Designing a nanobody against an OB domain protein from Thermofilum

The target is an OB domain-containing protein from the archaeon Thermofilum, and the sequence used may be just one domain of it. The binding site spans several strands, the loops beside them and a short stretch of helix, mixing hydrophobic side chains with glutamates.

Target sequence: MEIVLDAYLKVRVSEITLESIVSEGPNYYLVVSWKGLKLKTRKVCTVGFVESVSEGSRFTDVILGHEGALVLVRVWPDRSVHDSVAGISAGDAVKVLGTLRVFREQVYISPLVLRKVRPEYISEFVRRIEGDREAIFASLVERMPAGENTLKAGKSI

The binder is a nanobody of 125 residues, numbered sequentially rather than by an antibody scheme.

Starting design: QVQLVETGGGLVQAGGSLRLSCAASGRSISTYVMAWFRQAPGTEREFVALINNEGNAVYADSVKGRFVISRDNDKNMAYLQMNSLKSEDTAIYYCGALLRLLGTFTKKADGYDYWGQGTQVTVSS

Predicted structure:
């Protein structure tokens, strides 16, 4: 069963893989397999350590790493009105909330939030991934339209 | 299929410099993450540096500030400039290539698709 989320899904950096990215029209989605389900989202939340910060003429690239996996976070100028990137250096622990994008076959996170955290937050975040997915699933089951097939069957029956 | 050949290894005194080259053939490296790893006797292959197709570089802490990774896609080459060499830099250096532009890339050796045969670097004190 595939569940499409309109919420930020907590993920490990290692879960953002080529095999987990699907395109639908102009959009790219991460699809995470969890307990026989497929959780599909454009919105990701992840954590890691800053490996490098590279300022370019049009944007700033931050490479975020955790458990040997790396992801590109690209900060465009219109988002640089938040001072968050200026305070971030290699070695910092950070949290990122953002959307997946692709440019020239490179996946990156376009951040809404990029913020320094305590290093201990990394392990705390990882421990909460499972419970967060359980809570998301429970909430979706509660809001699923009851009797969709029954409504049609009620008219026929 | 990518074939990788490392050159530029040798014997050098501590404090000296070497430049390693990785010549690729079979396909353009323009779509690959290029990396250098090293292996000393009795150890596992250790991450040294990587560079993605956008030119973003990542270094191991032990080499940061001393080594510079670069690439020349037109010549199908990757390079490792090694400065201020120390005896602990002695190892066989391997060039690796990874075709994973649409996802995460990695500092872990088992994530790389192609390897060269390696070139020996020996730093004498």
């Amino acid at each position: 069963m595939e569940i499409v989320l309109d919420a930020y899904l907590k993920v490990r950096v290692s879960e953002i893989t080529l095999e987990s990215i699907v395109s639908e029209g102009p959009n790219y989605y991460l699809v995470v397999s969890w307990k026989g389900l497929k959780l599909k989202t454009r919105k990701v939340c992840t954590v890691g350590f800053v490996e490098s910060v590279s300022e370019g003429s049009r944007f700033t690239d931050v490479i975020l790493g955790h458990e040997g996996a790396l992801v590109l976070v690209r900060v465009w100028p219109d988002r640089s009105v938040h001072d968050s990137v200026a305070g971030i250096s290699a070695g910092d622990a950070v949290k990122v909330l953002g959307t997946l994008r692709v440019f020239r076959e490179q996946v990156y996170i376009s951040p809404l939030v990029l913020r320094k955290v305590r290093p201990e937050y990394i392990s705390e975040f990882v421990r909460r991934i499972e419970g967060d997915r359980e809570a998301i699933f429970a909430s979706l089951v509660e809001r699923m339209p009851a009797g969709e097939n029954t409504l049609k069957a009620g008219k026929s029956i | 299929q990518v074939q990788l050949v490392e050159t530029g290894g040798g014997l050098v005194q501590a404090g000296g410099s070497l430049r390693l080259s990785c010549a690729a053939s079979g396909r353009s490296i323009s779509t690959y993450v290029m990396a250098w790893f090293r292996q000393a006797p009795g150890t596992e292959r250790e991450f040294v540096a990587l560079i993605n197709n956008e030119g973003n570089a990542v270094y191991a802490d032990s080499v940061k500030g001393r080594f510079v990774i670069s690439r020349d896609n037109d010549k199908n080459m990757a390079y490792l400039q090694m400065n201020s060499l120390k005896s602990e830099d002695t190892a066989i250096y391997y060039c690796g290539a990874l075709l994973r532009l649409l996802g995460t890339f990695t500092k872990k050796a088992d994530g790389y698709d192609y390897w060269g045969q390696g070139t020996q670097v020996t730093v004498s004190s």

All structures and outcomes here are computed, not measured, with binding changes reflecting how a structure prediction model rates each mutant's interface.

At the start, the binder's CDR2 loop lies against the target's Glu51 and Ile63 and forms a salt bridge with Arg74. Its CDR3 loop reaches from the target's Leu18, Glu19 and Gln106 across to Gly68 and Leu70. Each mutant is built on the running best, initially the starting design, and compared with it.

What happens with Phe105Gly in the binder's CDR3?

Prediction: The modelled interface deteriorates. Phe105 rests on the target's Ile63 and Leu70, and its backbone hydrogen bonds to that of Leu70. With glycine, the model cannot place the binder reliably, which suggests that this design depends on the ring's hydrophobic contact. The starting design stays.

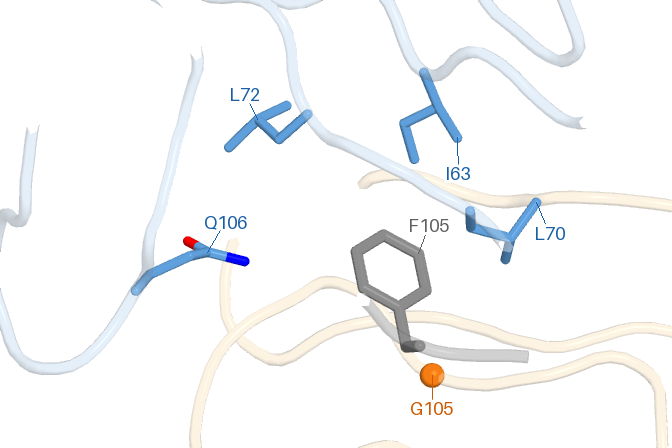
Phe105Gly near the target's Ile63, Leu70, Leu72 and Gln106, with the old side chain in gray, the new in orange and target residues in blue. Throughout, dashed lines are the polar contacts of just the one model drawn; only those that persist from model to model count as bonds in the text.

How does Leu50Tyr in CDR2 fare?

Prediction: Predicted affinity is much lower. The binder's Leu50 only grazes the target's Leu70, and the tyrosine mutant has no dependable docking position. A larger ring with a polar tip may not fit beside this hydrophobic patch. The substitution is dropped.

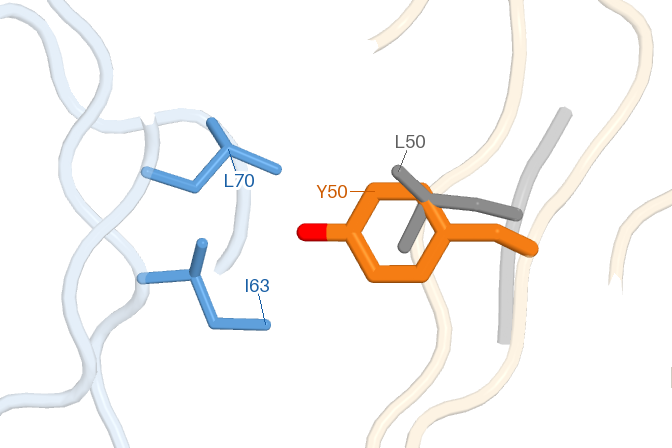
Leu50Tyr with the target's Ile63 and Leu70.

What follows from combining Gly103Leu and Lys107Glu in CDR3?

Prediction: The pair is predicted to weaken binding greatly. The binder's Gly103 lies close to the target's Ile16, Thr17 and Leu18. Its Lys107 forms a salt bridge with the target's Glu51, a backbone hydrogen bond with Gly68 and a contact with Leu70. The mutant's placement is uncertain. Leucine could crowd the loop and glutamate could repel Glu51, but their effects cannot be separated. Neither is kept.

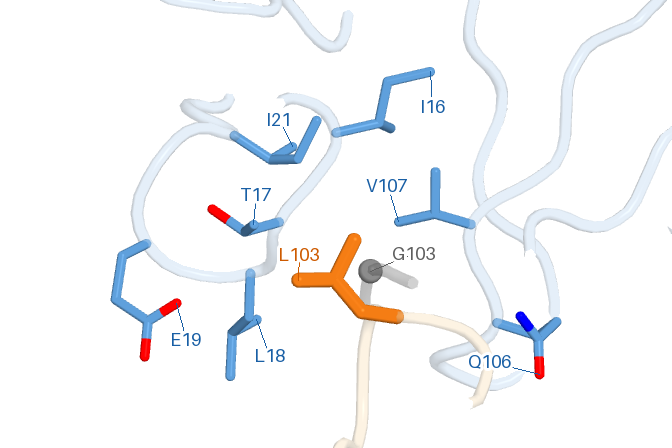
Gly103Leu, laid onto the earlier design's pose, among target residues including Ile16, Thr17, Leu18 and Gln106.

What about Asn52Leu in CDR2 together with Leu101Arg in CDR3?

Prediction: The modelled interface improves. The binder's Asn52 hardly reaches the target's Gln106, whereas Leu52 settles against Ile63, a suitably hydrophobic partner. Binder residue 101 gives up the target's Glu105 and Gln106 to lie against Leu18. The binder's Glu54 and Arg100 gain hydrogen bonds to Gln106, while its Asn56 loses Ile63 and its Thr104 loses a backbone-to-backbone bond with Ile16. Either substitution could drive the gain, and both enter the running best.

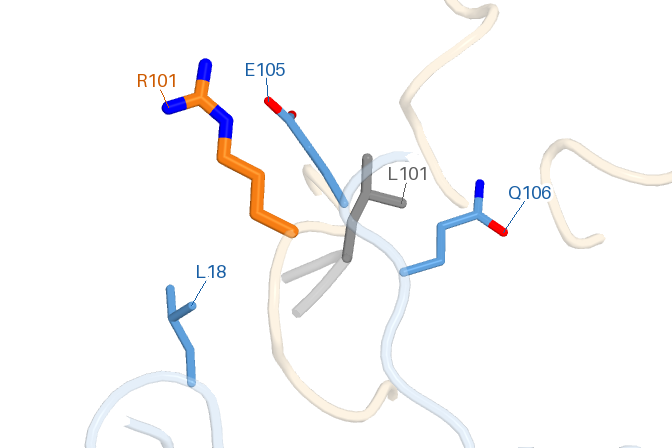
Leu101Arg with the target's Leu18, Glu105 and Gln106.

What does Phe105Ser do in this CDR3?

Prediction: It is predicted to impair binding severely. The binder's Phe105 now covers the target's Val71 as well as Ile63 and Leu70, and with serine no convincing binding arrangement emerges. A small polar side chain is probably a poor match for that nonpolar surface. Phenylalanine stays.

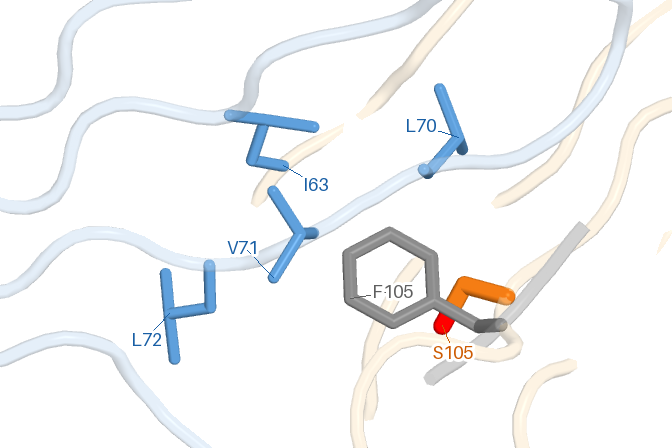
Phe105Ser with the target's Ile63, Leu70, Val71 and Leu72.

How do Gly103Ser and Phe105Leu fare together in CDR3?

Prediction: Predicted affinity is about the same. The binder's Ser103 makes no consistent target contact, where glycine brushed Thr17 and Leu18. Its Leu105 loses the target's Ile63 and Val71 but retains both the contact and the backbone bond with Leu70, and its Arg101 gains the target's Glu105. Leucine may preserve enough hydrophobic contact, though the substitutions could also offset each other. Neither is carried forward.

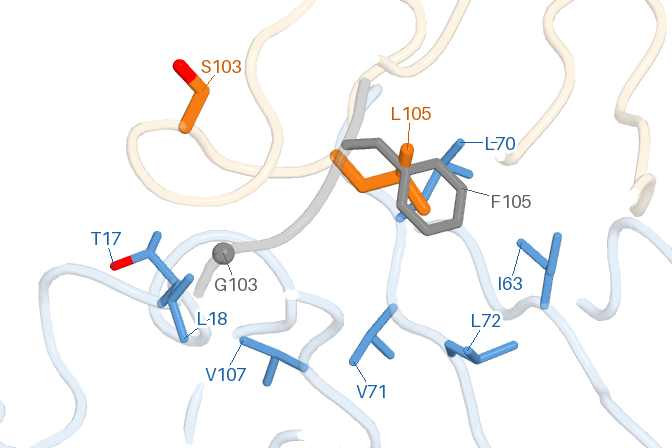
Phe105Leu and Gly103Ser with target residues including Thr17, Leu18, Ile63 and Leu70.

Does Lys108His, further along CDR3, make a difference?

Prediction: The modelled interface holds steady. Both side chains hydrogen bond to the backbone of the target's Glu67 and lie against Gly68. Histidine can donate a hydrogen bond too, so it plausibly does the same job. The running best keeps lysine.

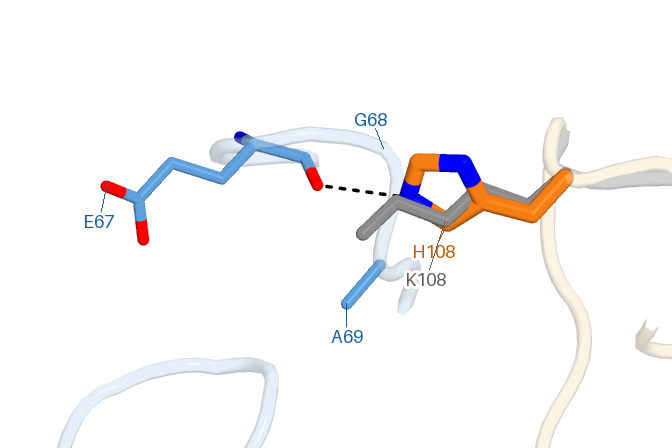
Lys108His with the target's Glu67, Gly68 and Ala69.

What is the effect of Thr104Pro in CDR3?

Prediction: Binding is predicted to change little. Proline keeps threonine's contact with the target's Ile16 and adds Thr17, while the binder's Glu54 and Arg100 lose their hydrogen bonds to Gln106. The gains and losses may cancel, and threonine stays.

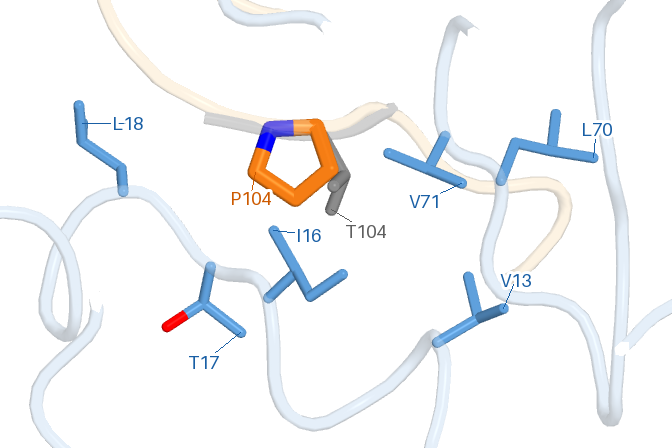
Thr104Pro with target residues including Ile16, Thr17 and Leu70.

What happens with Phe105Gly on the present running best?

Prediction: It is predicted to strengthen binding. The binder's Gly105 retains just the backbone bond with the target's Leu70. The binder's Leu50 now rests on Leu70, its Asn56 returns to Ile63, and its Arg100 forms a salt bridge with the target's Glu105, although both Arg100 and Glu54 lose their hydrogen bonds to Gln106.

The same substitution hurts the starting design, so Leu52, Arg101 or both evidently change what this position needs. Since serine fares badly on this same background, small size alone is no explanation. Glycine's backbone freedom may let the loop resettle while CDR2 covers the hydrophobic patch. This mutant becomes the running best.

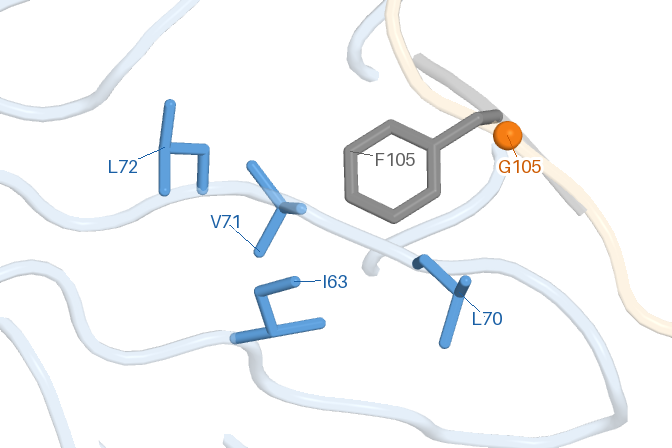
Phe105Gly with the target's Ile63, Leu70, Val71 and Leu72.

What comes of pairing Arg101Lys with Thr104Ser in CDR3?

Prediction: Predicted affinity is essentially unchanged. The binder's Arg101 by now makes backbone-to-backbone bonds with the target's Leu18 and Glu19. Lysine keeps the Glu19 bond and leans against Leu18. The binder's Thr104 bonds to the backbone of the target's Leu70 and contacts Val71, whereas serine only skims them. Both substitutions are conservative, which may explain the tolerance, and neither is adopted.

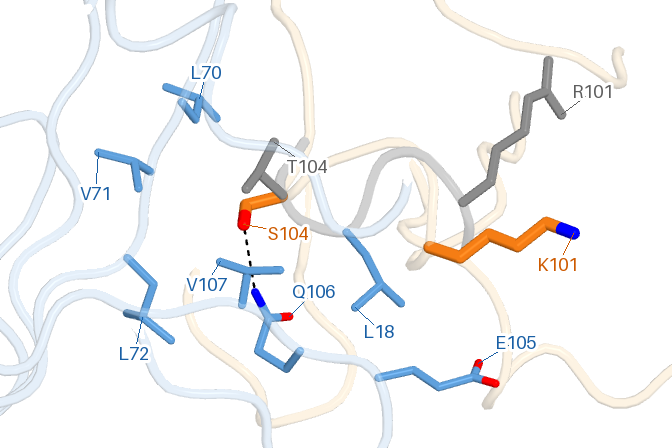
Arg101Lys and Thr104Ser with target residues including Leu18, Leu70, Val71 and Gln106.

How does Arg100Glu in CDR3 turn out?

Prediction: It is predicted to diminish binding. The salt bridge with the target's Glu105 disappears, the new glutamate scarcely reaches Gln106, and the binder's Asn56 loses Ile63. A negative charge near the target's Glu105 is a likely liability. Arginine stays.

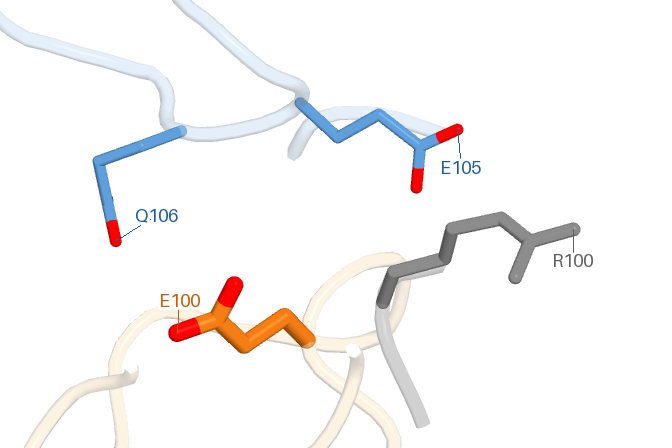
Arg100Glu with the target's Glu105 and Gln106.

And Arg100Tyr at the same position?

Prediction: The modelled interface is about as good as before. Tyrosine also gives up the salt bridge with the target's Glu105, but lies against Gln106 instead. The bridge therefore seems replaceable, and glutamate's penalty may come from repulsion or from its lack of a compensating contact. The running best is unchanged.

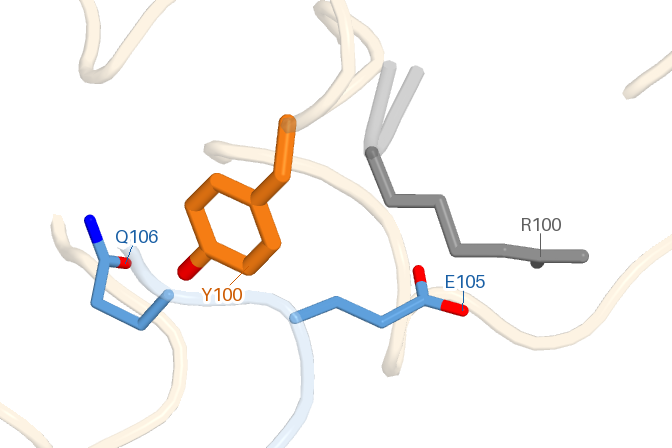
Arg100Tyr with the target's Glu105 and Gln106.

What does Lys108Asn do in CDR3?

Prediction: Predicted affinity is much higher. Asparagine keeps the hydrogen bond to the backbone of the target's Glu67 and drops the contact with Gly68. A compact amide may hold that bond more neatly than lysine or histidine, but the contacts do not explain so large a gain. Asn108 joins the running best.

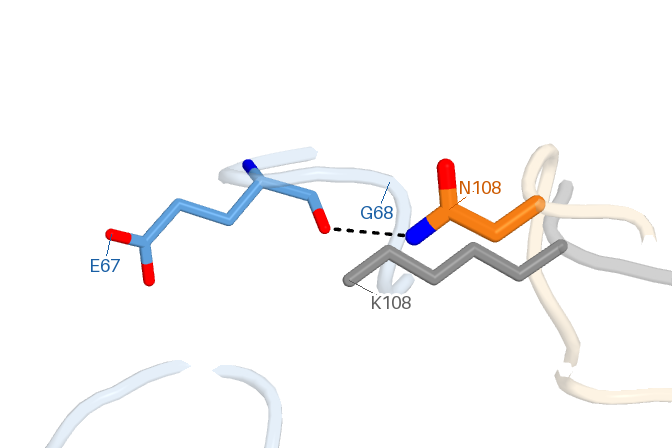
Lys108Asn with the target's Glu67 and Gly68.

What about Val58Ile in CDR2?

Prediction: The modelled interface deteriorates sharply. Isoleucine keeps valine's contacts with the target's Glu51 and Ile63 and adds Leu70. The binder's Asn56 also gains the target's Asp61, and its Thr104 bonds to the Leu70 backbone. However, the binder's Lys107 and Asn108 lose their bonds to the backbone of the target's Gly68 and Glu67. The extra methylene group may lever CDR3 off that loop, at a cost the new contacts cannot repay. Valine stays.

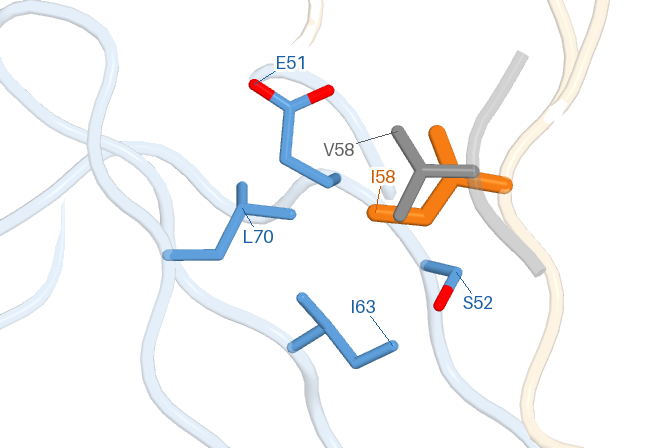
Val58Ile with the target's Glu51, Ser52, Ile63 and Leu70.

How do Leu102Ala and Thr106Ser fare together in CDR3?

Prediction: They are predicted to boost binding. Like the leucine it replaces, the binder's Ala102 only brushes the target's Thr17 and Glu19, and Ser106 retains threonine's hydrogen bond to the backbone of the target's Gly68. The unchanged contacts offer no explanation, and neither substitution can take sole credit. Both are kept.

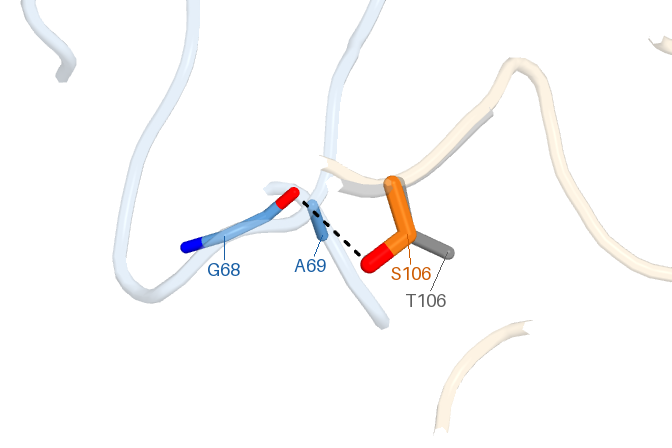
Thr106Ser with the target's Gly68 and Ala69.

This last mutant is the overall best, carrying Asn52Leu, Leu101Arg, Leu102Ala, Phe105Gly, Thr106Ser and Lys108Asn. Its interface is modelled with confidence, and its predicted affinity is far higher than the starting design's.

Final design: QVQLVETGGGLVQAGGSLRLSCAASGRSISTYVMAWFRQAPGTEREFVALILNEGNAVYADSVKGRFVISRDNDKNMAYLQMNSLKSEDTAIYYCGALLRRAGTGSKNADGYDYWGQGTQVTVSS

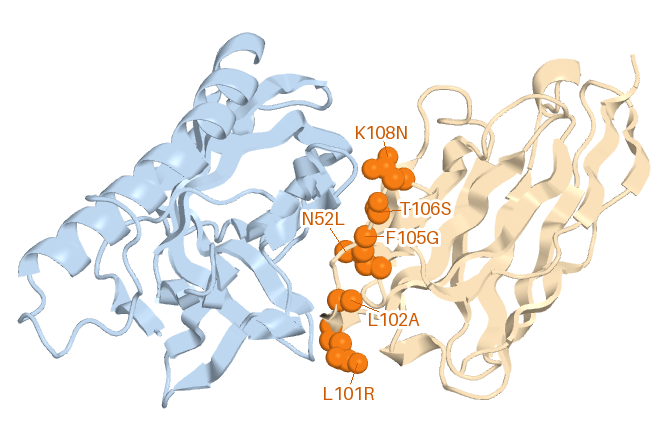
The whole final complex, with the target in pale blue, the binder in pale orange and side chains that differ from the start as orange spheres.

The predictions favor a CDR3 that hydrogen bonds to the target's backbone at Glu67, Gly68 and Leu70. In the binder, that means asparagine at 108, a small hydroxyl side chain at 106, and lysine at 107, which also pairs with the target's Glu51. Glycine is favored at 105, but only once Leu52 and Arg101 are present.

Around the target's Ile63 and Leu70, the predictions favor modest aliphatic side chains, namely the binder's Leu50 and Val58, with Thr104 against the target's Leu70 and Val71. The binder's Arg101 suits the target's Leu18 and Glu19, and arginine or tyrosine at binder position 100 suits the target's Glu105 and Gln106.

The predictions disfavor tyrosine at binder position 50, isoleucine at 58, glutamate at 100, serine at 105 and the combination of Leu103 with Glu107. Above all, they argue against added bulk that gains contacts at the expense of the bonds to the target's Glu67 and Gly68.